# Mutating a nanobody against a HAD hydrolase

The starting design was a nanobody modelled against a helix and neighbouring strands of a HAD hydrolase. All structures and binding outcomes here were computed, and none was tested by experiment.

Target sequence: MSEDSSDWVGVDFDSTLAYLDEWQGKFHLGKPIPAMVAFVRSLLEQGKEVRVMTARVCPDPDYTEEELEEIHRLIEDWTEEHIGTRLSATCMKDRYMIALFDDKAFHVTPNTGIVHIPEDE

Starting nanobody: EVQLLESGGGEVQPGGSLRLSCAASGSSFSRSILSWYRQAPGKQREWVSTITSSGEIVYAESVKGRFTISRDNAKNTLYLQMSSLRAEDTAVYYCARFDIGSSPREPFLQYWGQGTLVTVKP

Predicted starting complex, target first:
Amino acid sequence: MSEDSSDWVGVDFDSTLAYLDEWQGKFHLGKPIPAMVAFVRSLLEQGKEVRVMTARVCPDPDYTEEELEEIHRLIEDWTEEHIGTRLSATCMKDRYMIALFDDKAFHVTPNTGIVHIPEDE
Amino acid sequence: EVQLLESGGGEVQPGGSLRLSCAASGSSFSRSILSWYRQAPGKQREWVSTITSSGEIVYAESVKGRFTISRDNAKNTLYLQMSSLRAEDTAVYYCARFDIGSSPREPFLQYWGQGTLVTVKP
């Protein structure tokens, strides 16, 4: 159980791992954010499994299966190029996701209803 | 319990140099991801540099070639050597520490220092 290979850390893509100033289409991926790339590499060096947790790979009525497969490959190629390790992408969490780094997430203290919102930024 | 204390800030002329230190208490410093951030009056906090536990170093573009981040794991201390300082470097500088926790329930811990003021005078 200490080597539970099913545990994973989720990292969002747009505005978290890669810059996003303006949407340029589903096949365009932004440049790497250096601090987040270094952070993910440190997680990998310490033995954590990391997956890219992104809406980009969610099924959509307007997307063909071929387009979704291409989006998966683009993200995997991007991570291999900029992080040095090919990471899987998903749009679903499961019970083995132990943490999520996401620009649209707020922490909730377990079982309290206390929401932590960063200082007025 | 981890505490971070920055020091080394002060007033300096343009083109000058300062060395910031961030002393950490607590255990496991050598496994931490360490960073410097800064915040100028009226602006958002800005990432400056990161040094990982394996010694990988990255810098924000605005400071490359002028600032050098380093760590001394024996002294539990993070450093920022700042050179060729400019007026736009005036800010409160914060150190930050990220620990990867051993607990599945709390896998990550983040700590911030209180900040040290750097003022570059004209």

Numbering runs sequentially along each chain, without an antibody scheme. The binder's W47, V58 and I33 lay along the target helix from P34 to S42, while its E56, S54 and R31 made polar contacts with target R41, E45 and Q46, respectively. From CDR3, F98, I100 and F108 covered a largely nonpolar patch around target F39, L43 and F101.

## 1. I33T and P107F

Together, I33T and P107F likely made the nanobody a far looser binder than the starting design. I33 had rested against target F39 and S42, while P107 had grazed target I98 and A99. The variant could not be placed reliably, so neither mutation could be singled out.

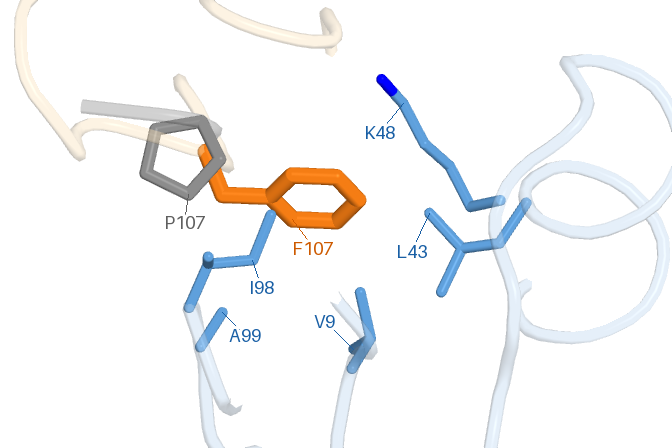
P107F is shown near target I98 and A99, with the old side chain gray, the new one orange and target residues blue. These views use one predicted model apiece and draw its polar contacts as dashes; a bond that most other predictions lack is treated as absent in the text.

## 2. I57K

In silico, I57K left affinity essentially unaltered. Neither side chain at this CDR2 position touched the target consistently. Elsewhere, binder P104 gained target D7 and binder F108 lost target L43 and F101. The mutation was not kept.

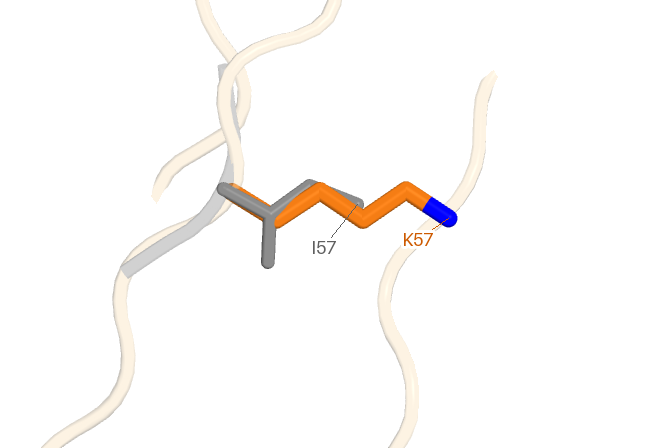
I57K is shown, with no target residue close enough to draw.

## 3. F108R

In the F108R variant, the predicted interaction was greatly weakened. The phenylalanine had nestled among target V9, L43, A99 and F101, whereas arginine gave no dependable complex. These nonpolar residues probably could not compensate for burying a charge.

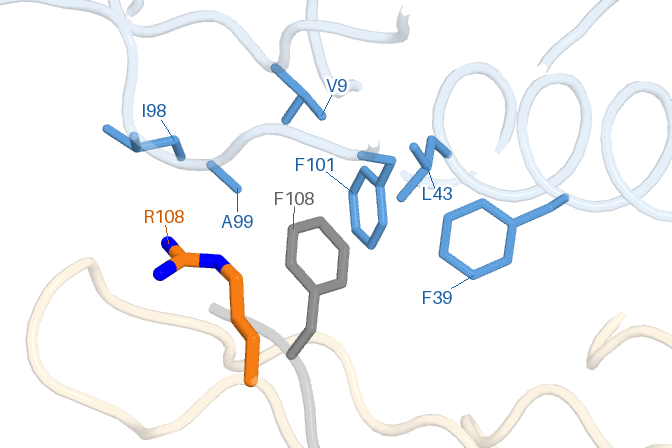
F108R is shown among target V9, L43, A99 and F101.

## 4. T52A and I100Y

Swapping in T52A and I100Y gave a much weaker predicted binder. T52 in CDR2 had skimmed target A38, S42 and E45, and I100 had lain against target L43, Q46 and K48. Tyrosine may have been too bulky, or the threonine hydroxyl may have mattered, but no trustworthy structure emerged to distinguish these possibilities.

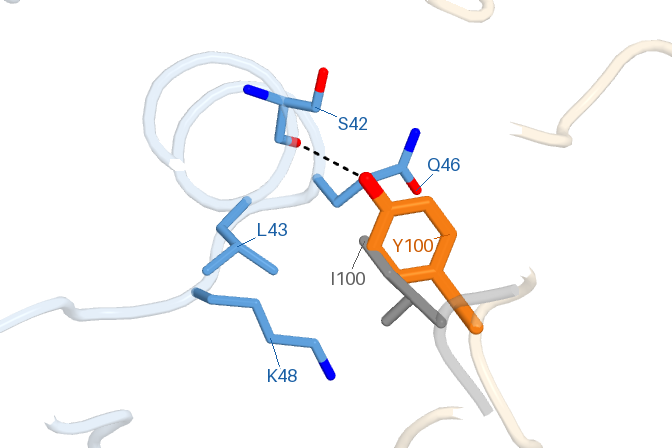
I100Y is shown beside target S42, L43, Q46 and K48.

## 5. R31N and I33V

With R31N and I33V in CDR1, the modelled target was engaged about as well as by the running best. N31 retained the hydrogen bond to target Q46, as expected for a backbone contact. The shorter V33 lost target F39 and only brushed S42, although CDR3 gained contacts with target D7 and K48. Neither mutation was retained.

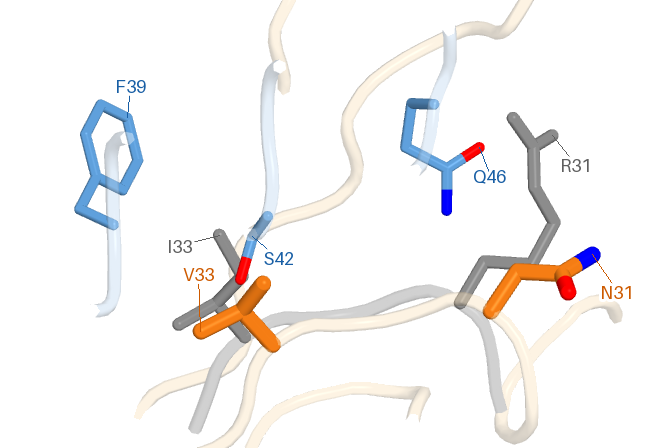
R31N and I33V are shown with target F39, S42 and Q46.

## 6. F108A

F108A likely made binding far looser than in the running best. Without the ring that had contacted target V9, L43, A99 and F101, no convincing binding mode remained. Since uncharged alanine also fared badly, the site appeared to need nonpolar bulk.

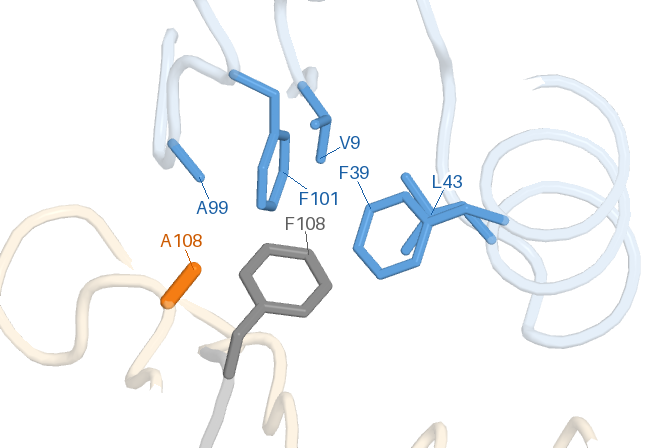
F108A is shown among target V9, L43, A99 and F101.

## 7. E56Q and I100T

In silico, E56Q with I100T lowered affinity. Q56 exchanged a salt bridge to target R41 for a hydrogen bond to target E45. T100 hydrogen-bonded to target Q46 but lost L43 and K48, and binder F108 also lost target L43. New contacts from binder R105, including a salt bridge to target D7, apparently did not compensate. Either mutation could have been responsible.

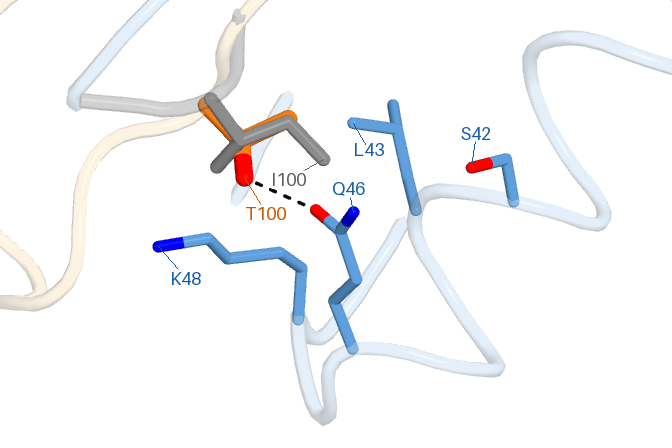
I100T is shown beside target S42, L43, Q46 and K48.

## 8. S53D and F108L

In the variant combining S53D and F108L, the computed interaction was weakened. S53 had scarcely reached target Q46; D53 hydrogen-bonded to target S42 and Q46 but brought a negative charge near E45. Of the phenylalanine's partners, L108 kept only target F101. Charge repulsion and reduced packing were both plausible causes.

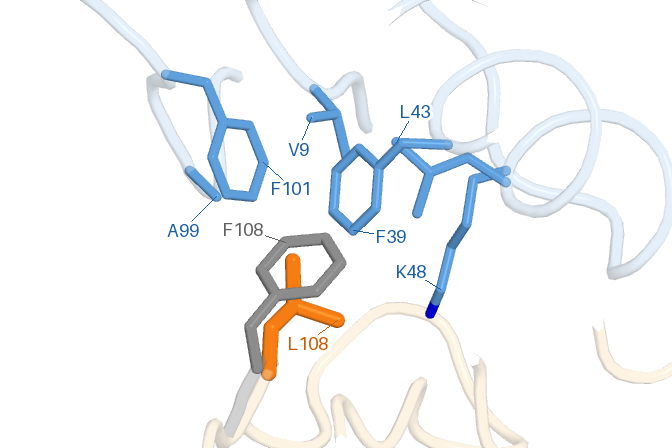
F108L is shown among target V9, L43, A99 and F101.

## 9. E56L

Swapping in E56L left predicted binding much like that of the running best. Leucine gave up the salt bridge to target R41, but leaned on target A38 and R41 and removed a like charge near E45. These effects may have cancelled, and the starting design remained the running best.

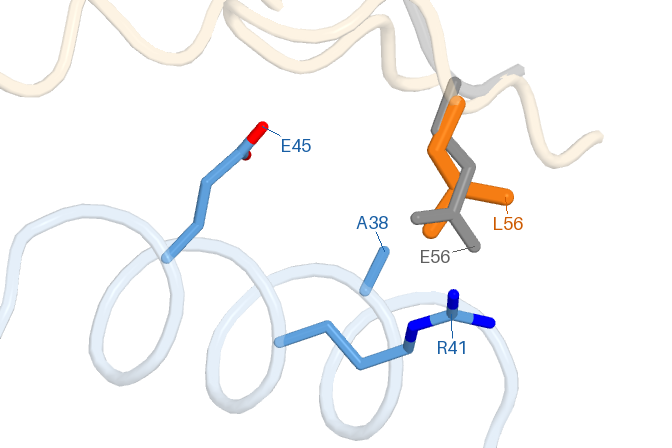
E56L is shown with target A38, R41 and E45.

## 10. R31H and V58W

With R31H and V58W in place, the target was predicted to be engaged better than by the running best. H31 preserved the backbone hydrogen bond to target Q46. Whereas V58 had touched target P34 and A38, W58 covered V37 and A38. Binder T50 also settled against target A38, and binder T52 hydrogen-bonded to target E45. The broad indole ring may have seated CDR2 better, although neither mutation was tested alone. Both were carried forward.

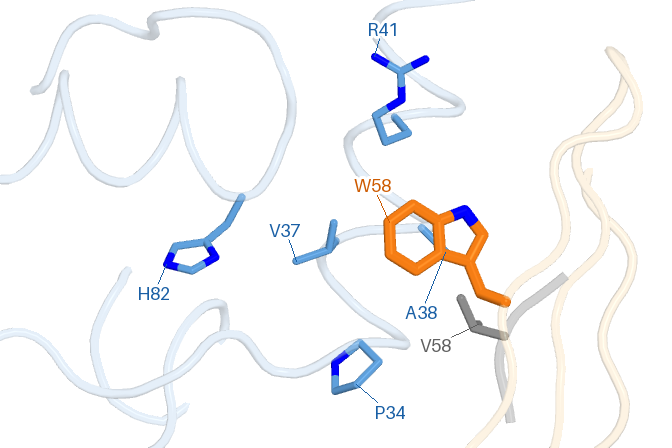
V58W is shown near target P34, V37, A38, R41 and H82.

## 11. I33Y and T50D

I33Y with T50D likely made the nanobody a far looser binder than the new running best. I33 had contacted target F39 and S42, and T50 target A38, but the variant's placement was too uncertain to interpret. Crowding by tyrosine or burial of aspartate beside a methyl group could have been the cause.

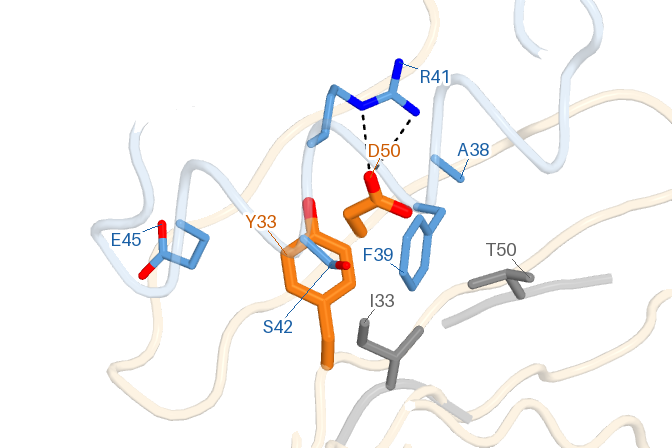
I33Y and T50D are shown with target A38, F39 and S42.

## 12. W58Y and Y59E

In silico, W58Y with Y59E did not appreciably alter affinity. Y58 kept target A38 and traded V37 for R41, while E59 lost a glancing contact with target P34. Binder I100 also lost target L43. Another aromatic ring thus seemed acceptable at position 58, but the pair was not adopted.

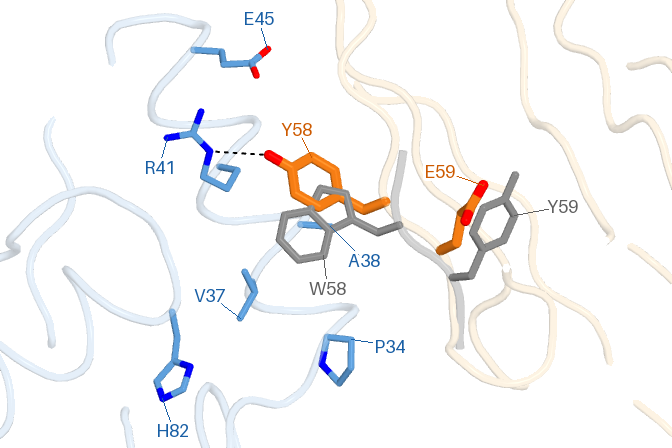
W58Y and Y59E are shown near target P34, V37, A38 and R41.

## 13. P104S

In the P104S variant, the predicted interaction was preserved. This CDR3 proline had rested on target D7, whereas serine only grazed target M1. The D7 contact therefore seemed dispensable, and the running best stayed unchanged.

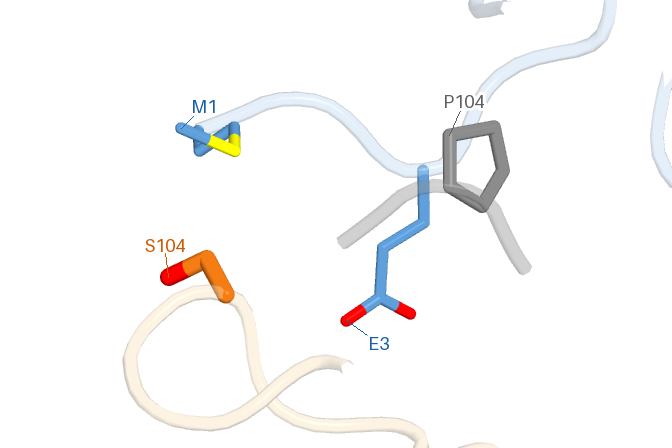
P104S is shown near target M1 and E3, with the old binder laid onto the new pose.

## 14. I33H

Swapping in I33H produced a stronger predicted binder. Histidine kept isoleucine's contacts with target F39 and S42, reached A38 and hydrogen-bonded to S42. Binder S53 and S54 also gained hydrogen bonds to target E45. The compact imidazole probably suited this mixed surface by combining a flat packing face with polar nitrogens. I33H joined the running best.

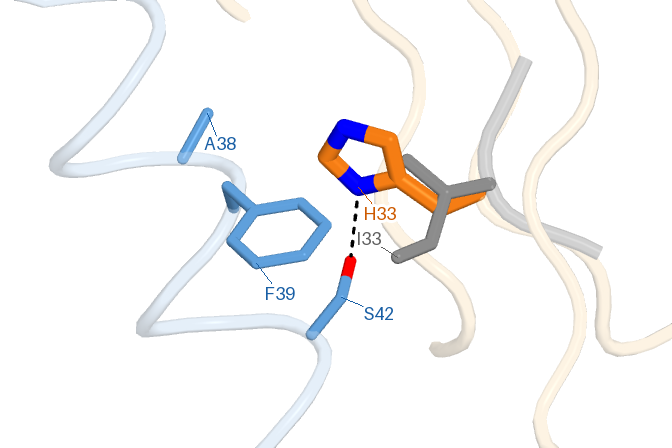
I33H is shown against target A38, F39 and S42.

## 15. F98W

F98W likely made binding neither tighter nor looser. In the running best, F98 touched target F39 and L43; tryptophan kept both and added S42. The site apparently had room for a larger ring without rewarding it, so F98 stayed.

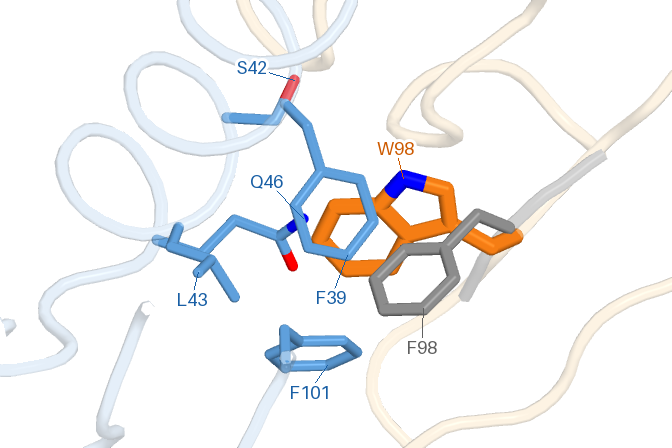
F98W is shown beside target F39, S42 and L43.

## 16. S53G and P104S

With S53G and P104S in place, the modelled target was engaged better than by the running best. G53 gave up serine's hydrogen bonds to target S42 and Q46, keeping only a backbone bond to E45. P104 had no consistent partner in this background, whereas S104 lay against target I98. Binder I100 gained target S42, and binder G101 formed a backbone hydrogen bond to target K48.

Glycine's lost contacts did not explain the gain, though its flexibility may have helped the loops settle. P104S had been neutral alone, but before I33H was added, so credit remained with the pair. Both were kept.

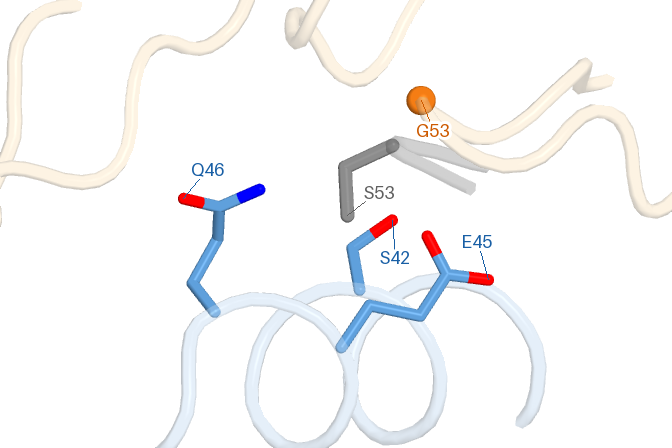
S53G is shown with target S42, E45 and Q46.

## What this target wants from a binder

The best design carried R31H, I33H, S53G, V58W and P104S. Its interface was confidently modelled, and it was predicted to bind far better than the start.

Final nanobody: EVQLLESGGGEVQPGGSLRLSCAASGSSFSHSHLSWYRQAPGKQREWVSTITGSGEIWYAESVKGRFTISRDNAKNTLYLQMSSLRAEDTAVYYCARFDIGSSSREPFLQYWGQGTLVTVKP

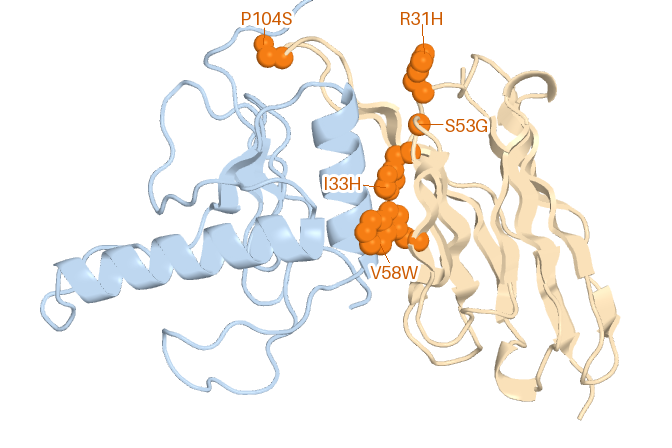
The whole final complex is shown with the target pale blue, the binder pale orange and the mutated side chains as orange spheres.

The predictions favored a large nonpolar side chain at binder position 108, with phenylalanine the best tried, against target L43, A99 and F101. Beside it, they accepted either phenylalanine or tryptophan at 98 and supported keeping I100, although its replacements were tested only in pairs.

Along the helix, they favored histidine at binder position 33 to pack and hydrogen-bond at target S42, and probably an aromatic residue at 58 over target A38. Binder W47 covered target P34 and A35, while binder T52, G53 and S54 offered hydroxyl and backbone groups to target E45. The salt bridge from binder E56 could be exchanged for nonpolar packing.

The clearest things to avoid were a charged or tiny side chain at binder position 108. Paired mutations also cast suspicion on threonine or tyrosine at 33 and 100, and on aspartate at 50 or 53, facing target A38 and E45.